The target was an antibiotic biosynthesis monooxygenase from Afipia. Its site was almost entirely helical, formed by two stretches of the chain: one offered mostly hydrophobic side chains, the other a largely polar surface of glutamates, glutamines, serines and basic residues.

Target sequence: MSYVLIIHAVKDYQAWKSIFDAASDMRKTAGEQSYHLLSEEHDSNKIVHFSSWSSLVKARSFFESEQLVEIRRQAGVEEPQFIYLQALEQRTL

The starting antibody Fv: VH: DVQLKQSGSSLVQPSQSLSVTCTVSGFQSPLSRDHWVRQSPGKGLEWLGVINSDGDEKYNAAFISRLSITKDNSKSQVFFKMNSLQARDTAIYYCARGDFRLPSLDIMIYWGQGTSVTVSS VL: DIQVTQTPSSLSASLGGKVTITCKTSQDIYGFLAWYQHKPGKGPRLLIHYTSQLQPGIPSRFSGSGSGRDYSFSISNLEPEDIATYYCLQYDRGPTFGGGTKLEIK

Predicted structure:
């Protein structure tokens, strides 16, 4: 099970969200399977995008592509961090 | 339905400029990338350049000194200009656009009808 | 700068036959390769993206495969409508077309 954790600020959430939603099919076709979209408790413009992917090779190639760098710039994304993760455990308590 | 309609000059004398306008309809997306591609008898398809929604451009290095791509979002128009044409620039020139349903906007799926350009003697 | 070498430049094949076209890239493109069909008087038509994913409405006799820097495209059960020039496109970094393959049917 492969996951990507993306943490970034946005200049304007509504403008960013419009682009994020428009690109949902693009991410699905690239290999994103599901996601949680979260914000910091006290900063609604600090966004966490936690997603599951079919492979980390696909995810790296997608998010690090020249196109996605440009899309993030146009969407007002600031200081993005990308963390590529392998699952260790998932349980319900 | 997405349509790209091209207009502009098709017969150009050597050393003059080519101007082509691409008008886009039926497309609703917050972002777009508008590509220009030509097809010549000797080289087939060649990617020439691209312009983003916000007007940022990138060009094929072989053409960068001669190309200008601009746009007017309010009219859904993209403008292609190429200077200093020679006989080797005789080709069909296309505008093209990607779609967010594909994993890259550089996968050109919507194409204009083409503008056949002949650079005479 | 990613260079794309497409071979062969031309093909002649019989109806019902099979042809294979290859594209090699100067760098790993991680499967970001598309195949187009181009006929006179029309814009190029996207057949396949991401190496092997057929577009809706494209017959299954068209196929693609490959990885890394080496990619292949095949047409089986050739039909008269397949007469066209075929191009690969790498779209990993600044899109680049292959040189094209002109297909004729004898």
């Amino acid at each position: 099970m492969s996951y990507v954790l993306i943490i970034h600020a946005v200049k304007d959430y509504q403008a960013w969200k419009s682009i994020f939603d428009a690109a949902s099919d693009m991410r699905k076709t690239a290999g994103e399977q599901s996601y949680h979209l979260l914000s910091e408790e006290h900063d609604s413009n600090k966004i966490v995008h936690f997603s599951s992917w079919s492979s980390l090779v696909k995810a790296r190639s997608f998010f690090e592509s020249e196109q996605l760098v440009e899309i993030r710039r146009q969407a007002g994304v600031e200081e993005p961090q990308f963390i590529y993760l392998q699952a260790l455990e998932q349980r319900t308590l | 339905d997405v349509q790209l309609k091209q207009s502009g000059s098709s017969l150009v004398q050597p050393s003059q400029s080519l101007s082509v306008t691409c008008t886009v309809s039926g497309f609703q997306s917050p972002l777009s990338r508008d590509h220009w591609v030509r097809q010549s008898p000797g080289k087939g398809l060649e990617w020439l350049g691209v312009i983003n929604s916000d007007g940022d451009e990138k060009y094929n290095a072989a053409f960068i000194s001669r190309l200008s791509i601009t746009k007017d979002n309010s009219k859904s128009q993209v403008f292609f200009k190429m200077n200093s044409l020679q006989a080797r620039d005789t080709a069909i020139y296309y505008c093209a656009r990607g779609d967010f349903r594909l994993p890259s906007l550089d996968i050109m799926i919507y194409w204009g009808q083409g503008t056949s350009v002949t650079v005479s003697s | 700068d990613i260079q794309v070498t497409q071979t062969p430049s031309s093909l002649s094949a019989s109806l019902g036959g099979k042809v294979t076209i290859t594209c090699k890239t100067s760098q790993d493109i991680y499967g970001f390769l598309a195949w187009y069909q181009h006929k006179p008087g029309k814009g190029p038509r996207l057949l396949i993206h991401y190496t092997s994913q057929l577009q809706p409405g494209i017959p299954s006799r068209f196929s693609g495969s490959g990885s890394g820097r080496d990619y292949s495209f095949s047409i089986s059960n050739l039909e008269p409508e397949d007469i066209a020039t075929y191009y690969c496109l790498q779209y990993d970094r600044g899109p680049t077309f292959g040189g094209g393959t002109k297909l004729e049917i004898k």

All complexes here were modelled, and the binding outcomes were predicted from those models, not measured. Numbering runs sequentially along each chain; antibody residues are marked VH or VL, and unmarked residues belong to the target.

At the start, the first and third VH loops covered the hydrophobic patch around Ile19, Ala22 and Met26, the second VH loop faced Glu70 and Arg73, and VL aromatics rested on Lys58 and Ser61. Each mutant was made from the running best and compared with it.

The first mutant combined VH Pro30Leu, VH Phe100Val and VH Leu105Phe, and it ranked lower. VH Pro30 had lain against Ile19 and Ala22, VH Phe100 against Ala22, Ala23 and Met26, and VH Leu105 against Met26. The mutant could not be placed reliably, so its contacts were unknown. All three swaps kept hydrophobic character, which suggested that shape mattered too.

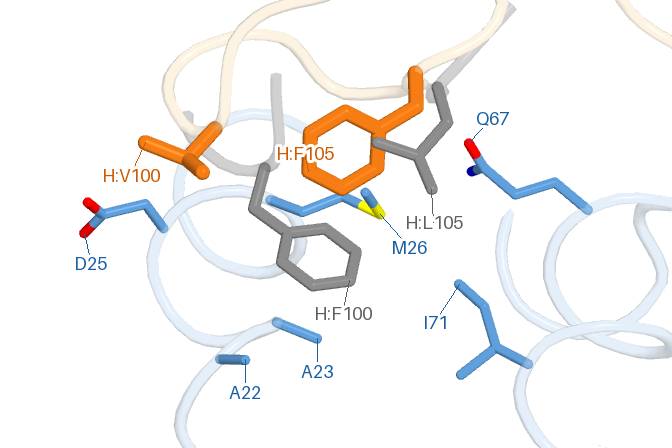
VH Phe100Val and VH Leu105Phe near Ala22, Ala23, Met26 and Gln67, with old side chains gray, new ones orange and target residues blue. Dashes in these pictures mark polar contacts in a single prediction; the text counts only contacts that most of the models share.

With VH Asn52Tyr and VL Asp92Tyr, computed binding went up. VH Asn52 had hydrogen-bonded to Glu70, whereas the tyrosine lay against both Glu70 and Gln74. VL Asp92 had made no steady contact, and its replacement grazed Glu66. Elsewhere, VH Arg33 gained a hydrogen bond to the Gln67 backbone and VH Leu105 reached Ile71, while VH Asp54 eased off Gln74. A ring covering long polar side chains may have helped, as may removing an acid near Glu66. This became the running best.

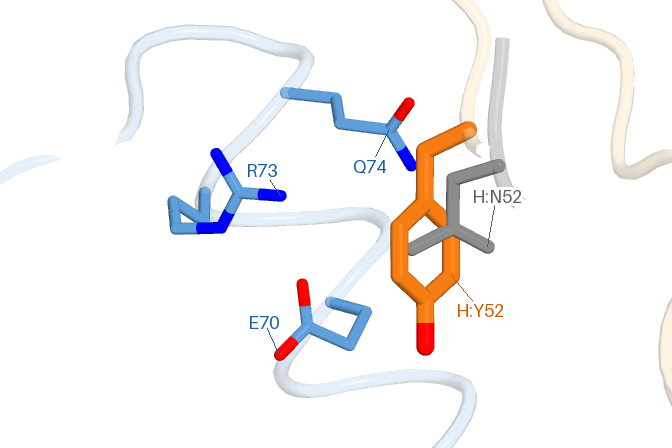
VH Asn52Tyr beside the target's Glu70, Arg73 and Gln74.

VH Tyr52Lys, VL Tyr30Phe and VL Phe32Arg together came out far behind. The swaps removed the ring on Glu70 and Gln74, altered a light touch on Ser61, and put a charge where VL Phe32 had covered Ser61 and Ser65. Lysine might in principle have paired with Glu70, but no trustworthy pose emerged to show it. Losing two aromatic contacts was a plausible cost.

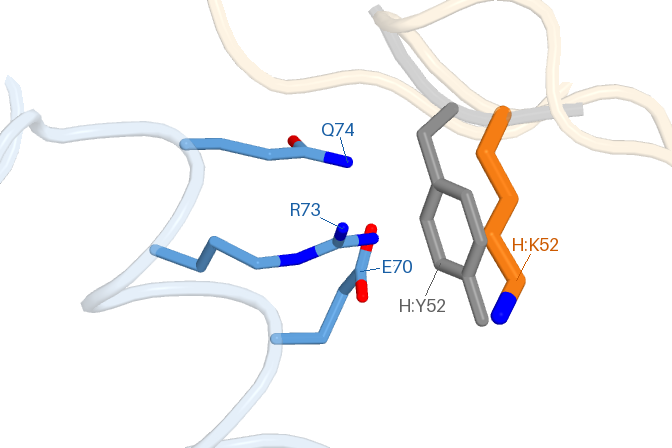
VH Tyr52Lys with Glu70, Arg73 and Gln74 of the target.

A mutant carrying VH Leu31Ile, VH Phe100Tyr and VL Phe32Val ranked about level. VH Ile31 kept Ile19 but traded Ile71 and Gln74 for Ala22 and Ala23. VH Tyr100 left those alanines for Asp25, retaining its packing and main-chain hydrogen bond with Met26. The smaller VL Val32 lost Ser65 and only brushed Ser61. The hydrophobic patch seemed able to accept some rearrangement, but the swaps were not kept.

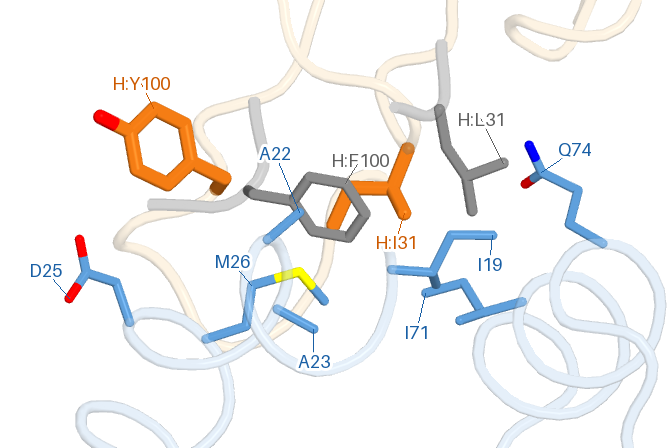
VH Phe100Tyr and VH Leu31Ile among Ile19, Ala22, Ala23, Asp25, Met26 and Ile71.

Pairing VH Leu31Lys with VL Tyr92Arg was predicted to diminish binding sharply. VH Leu31 had sat among Ile19, Ile71 and Gln74, while VL Tyr92 had just reached Glu66. There was no dependable model of the new contacts, though a charge between two isoleucines would probably be costly, since it must shed water without finding a partner.

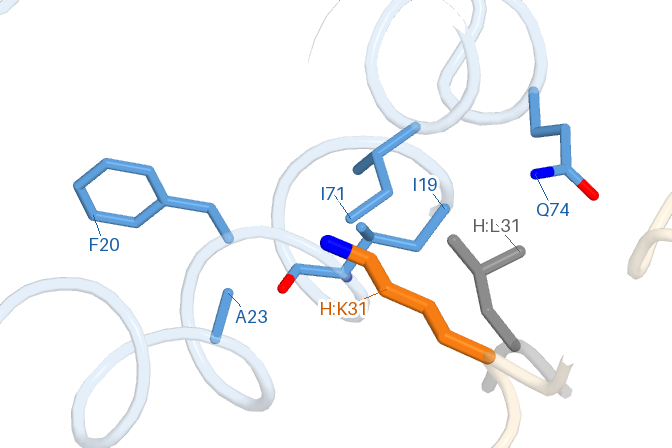
VH Leu31Lys, laid onto the earlier design's pose, near Ile19, Phe20, Ile71 and Gln74.

Next came VH Tyr52Phe with VH Leu102Met, which ranked far lower. The tyrosine had rested on Glu70 and Gln74, and the leucine had skimmed Met26. The mutant's placement was uncertain, and the old contacts did not explain so large a fall from such conservative swaps. The tyrosine hydroxyl may have suited its polar surroundings, but its removal was not tested alone.

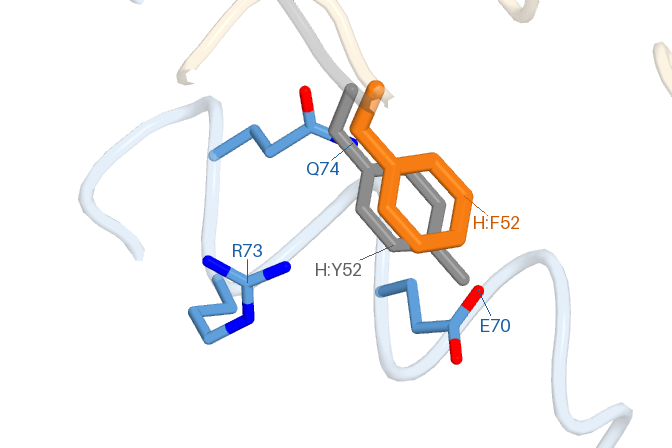
VH Tyr52Phe next to Glu70, Arg73 and Gln74.

Computed binding went down steeply with VH Leu31Phe, VH Tyr52Ile and VH Asp106Ser. The original residues had met Ile19, Ile71, Glu70 and Gln74, with VH Asp106 only glancing off Gln67. No firm pose was found. A bulkier residue at the hydrophobic patch and a shorter, branched one at Glu70 could each have spoiled the fit.

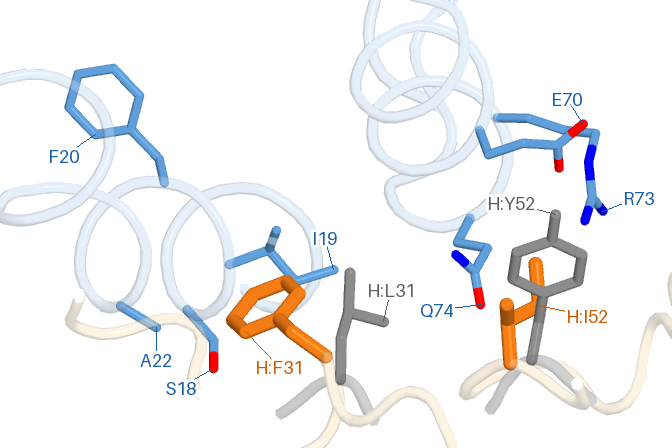
VH Leu31Phe and VH Tyr52Ile, superposed on the earlier design's pose, with Ile19, Ala22, Glu70 and Gln74.

The mutant with VL Gly31Glu and VL Arg93Lys came out ahead in the prediction. VL Arg93 had hardly reached Glu66, whereas the lysine settled against it, perhaps because a slimmer basic side chain fitted more easily beside that acid. VL position 31 made no steady contact before or after, so any contribution from it went unexplained. Both swaps joined the running best.

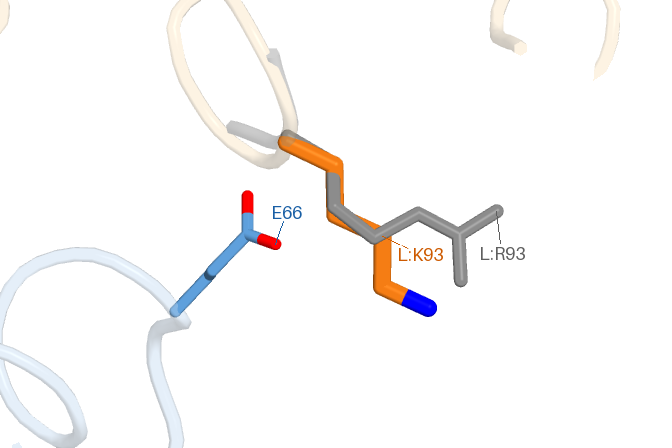
VL Arg93Lys beside the target's Glu66.

VH Tyr52Arg plus VL Tyr50Leu ranked much lower. The arginine kept the tyrosine's packing on Glu70 and added a salt bridge, and VH Arg33 bridged to Glu70 as well. However, VL Leu50 gave up the tyrosine's contact with Lys58 and only grazed Thr29 and Ala30, while VH Arg33 and VH Ser104 let go of Gln67. The new ion pairs apparently could not make up for losing two rings and part of the hold on Gln67.

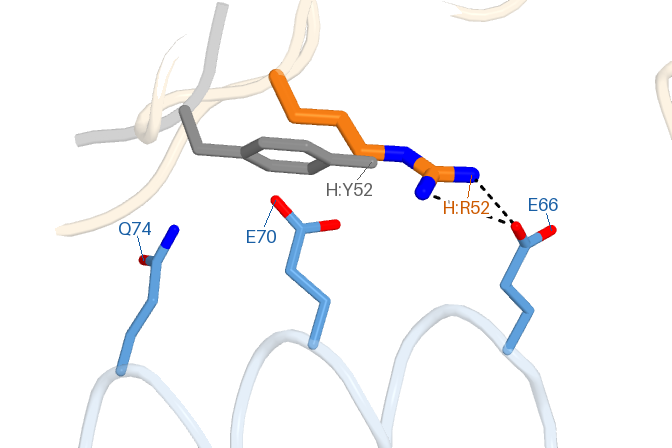
VH Tyr52Arg with Glu66, Glu70 and Gln74.

Combining VH Asp106Ser, VL Phe32Gln and VL Tyr50Arg was predicted to diminish binding. VH Ser106 lost the aspartate's faint contact with Gln67. The two VL rings had covered Lys58, Ser61 and Ser65, but their replacements merely brushed Ser61. Flexible polar side chains probably covered this surface less well, and arginine may also have been repelled by Lys58.

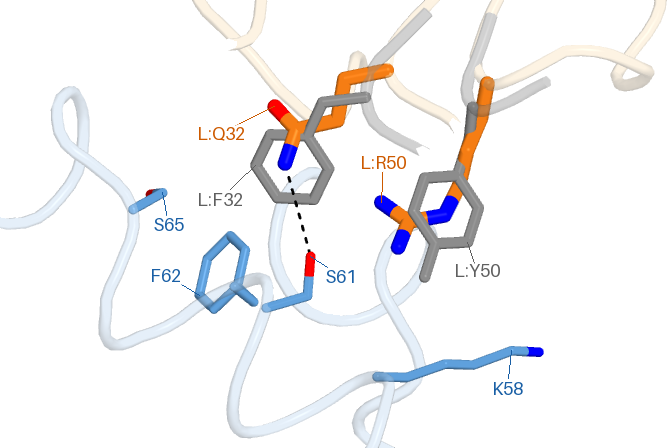
VL Phe32Gln and VL Tyr50Arg near Lys58, Ser61, Phe62 and Ser65.

A mutant bearing VH Asp54Asn, VH Ser104Ala and VH Asp106Lys fell far behind in the prediction. VH Ser104 had leaned on Gln67, while VH Asp54 and VH Asp106 had made only marginal contact with Gln74 and Gln67, respectively. Without a credible pose, the disturbance around Gln67 could not be separated from the substantial shift toward positive charge.

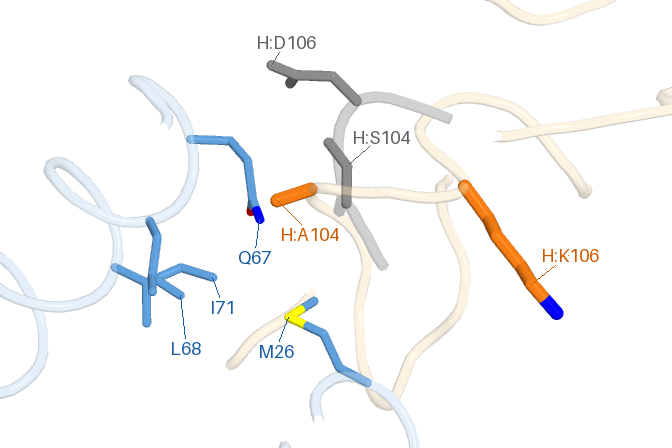
VH Ser104Ala and VH Asp106Lys, laid onto the earlier design's pose, with Met26, Gln67, Leu68 and Ile71.

For VH Asp54Tyr with VL Gly94Asn, computed binding went far down. Where the aspartate had scarcely met Gln74, VH Tyr54 hydrogen-bonded to Glu70 and Arg73 and lay against Arg73 and Gln74. But VL Asn94 lost the glycine's backbone hydrogen bond to Glu66, VH Ser53 lost its backbone bond to Gln74, and VH Phe100 left Ala22. Those losses may have outweighed the richer contacts of one side chain.

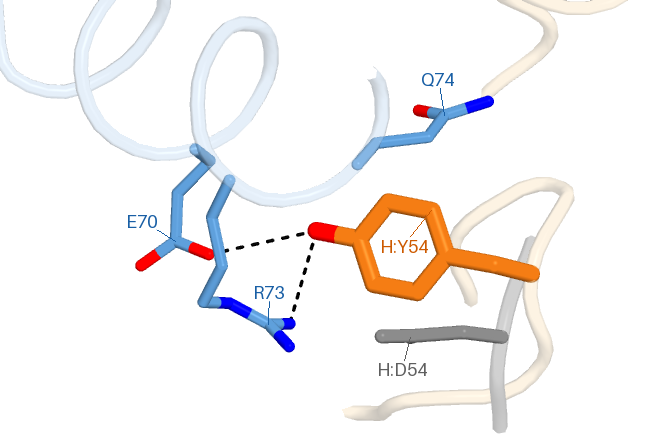
VH Asp54Tyr among Glu70, Arg73 and Gln74.

VH Ser104Tyr and VL Tyr50Arg ranked far below the running best. Despite its size, VH Tyr104 made less contact with Gln67 than the serine had, suggesting a poor fit for a ring. VL Arg50 again exchanged packing against Lys58 for a slight touch on Ser61. The bond from VH Arg33 to the Gln67 backbone also disappeared.

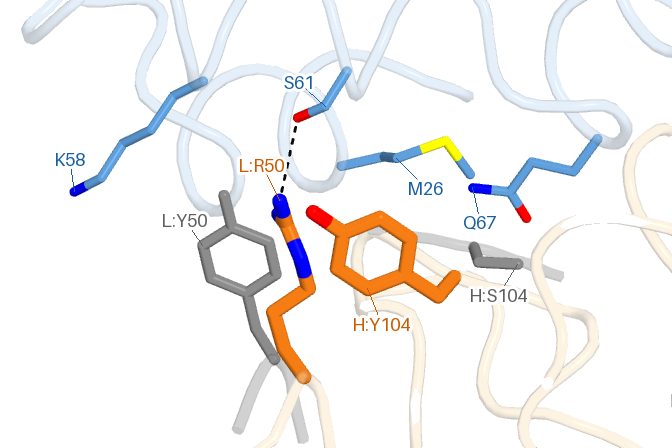
VH Ser104Tyr and VL Tyr50Arg with Met26, Lys58, Ser61 and Gln67.

Together, VH Leu105Met, VH Asp106Gly and VL Tyr30Gly were predicted to boost binding greatly. VH Leu105 had contacted Met26 and Ile71, with a backbone hydrogen bond to Gln67. Now the methionine lay against Met26 and Gln67, and VH Gly106 supplied the backbone bond where the aspartate had barely reached. VL Gly30 gave up most of the tyrosine's contact with Ser61.

The effects spread: VH Arg33 and VH Ser53 gained hydrogen bonds to Gln74 and VH Lys58 met Glu70, while VH Pro30 left Ile19 and Ala22 and VH Leu31 left Ile71. A more pliable third VH loop may have let the antibody reseat, although no single swap could be credited. All three entered the running best.

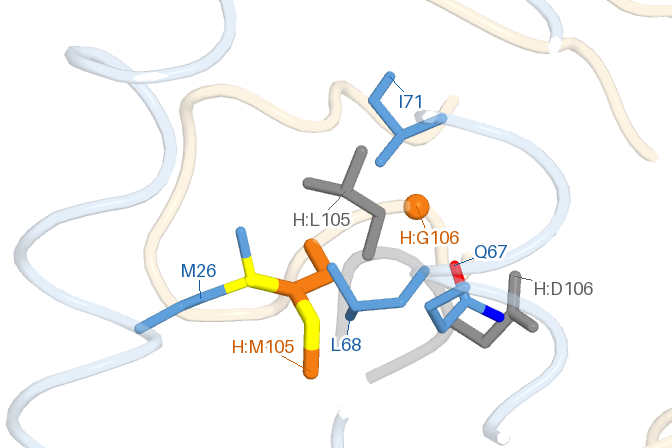
VH Leu105Met and VH Asp106Gly beside Met26, Gln67, Leu68 and Ile71.

The combination of VH Leu31Phe, VH Ser53Lys and VL Gly30His came out far behind. VH Phe31 kept Ile19 and added Ala15, and VL His30 restored packing against Ser61. However, VH Lys53 lost the serine's hydrogen bond to Gln74 and found no steady partner. VH Arg33 also released Gln74, and VL contacts with Phe62 and Thr29 vanished. Breaking the bonds around Gln74 was a likely cost.

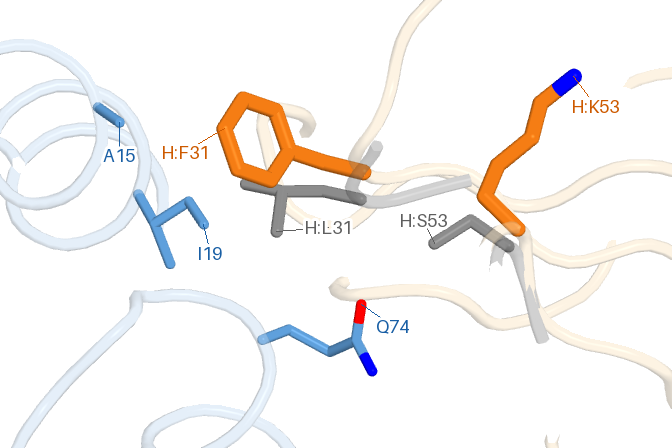
VH Leu31Phe and VH Ser53Lys near Ala15, Ile19 and Gln74, with the old binder laid onto the new pose.

The overall best carried VH Asn52Tyr, Leu105Met and Asp106Gly, together with VL Tyr30Gly, Gly31Glu, Asp92Tyr and Arg93Lys. It ranked far higher than the start, and its interface was modelled with confidence.

Its sequence: VH: DVQLKQSGSSLVQPSQSLSVTCTVSGFQSPLSRDHWVRQSPGKGLEWLGVIYSDGDEKYNAAFISRLSITKDNSKSQVFFKMNSLQARDTAIYYCARGDFRLPSMGIMIYWGQGTSVTVSS VL: DIQVTQTPSSLSASLGGKVTITCKTSQDIGEFLAWYQHKPGKGPRLLIHYTSQLQPGIPSRFSGSGSGRDYSFSISNLEPEDIATYYCLQYYKGPTFGGGTKLEIK

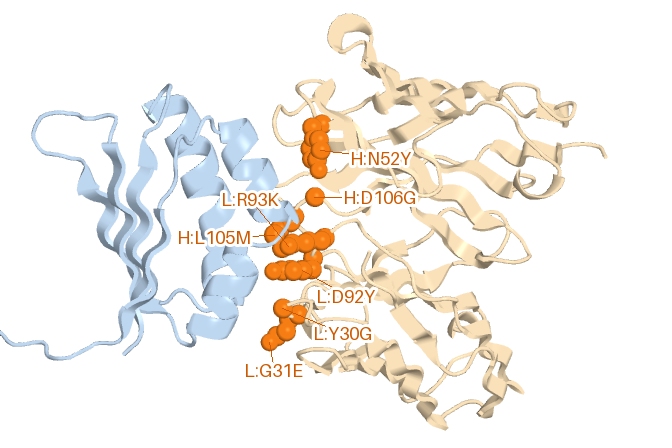
The whole final complex, with the target pale blue, the binder pale orange and side chains that differ from the start as orange spheres.

On the hydrophobic patch, the predictions favored nonpolar side chains of suitable shape: VH Leu31 on Ile19, VH Phe100 on Ala23 and Ile71, and VH Met105 on Met26. Elsewhere they favored rings: VH Tyr52 on Glu70 and Gln74, VL Phe32 on Phe62, Ser65 and Gln67, VL Tyr92 on Ser61, Glu64 and Ser65, and VL Tyr50, which ended up on Thr29 and Ala30. Glycines at VH 106 and VL 94 offered backbone hydrogen bonds to Gln67 and Glu66. VH Arg33 and VH Ser53 held Gln74, VH Asp54 and VH Asp56 paired with Arg73, and VH Lys58 paired with Glu70.

Because swaps always came in groups, the cautions applied to combinations. Every mutant that replaced VH Tyr52 or VL Tyr50 ranked lower, as did those that put lysine or phenylalanine at VH 31 or enlarged VH Ser53, VH Ser104 or VL Gly94. Adding positive charge repeatedly accompanied lower predicted binding, despite the site's glutamates. Overall, the predictions favored keeping the main aromatic contacts, with small residues where the loops hydrogen-bonded to Glu66, Gln67 and Gln74.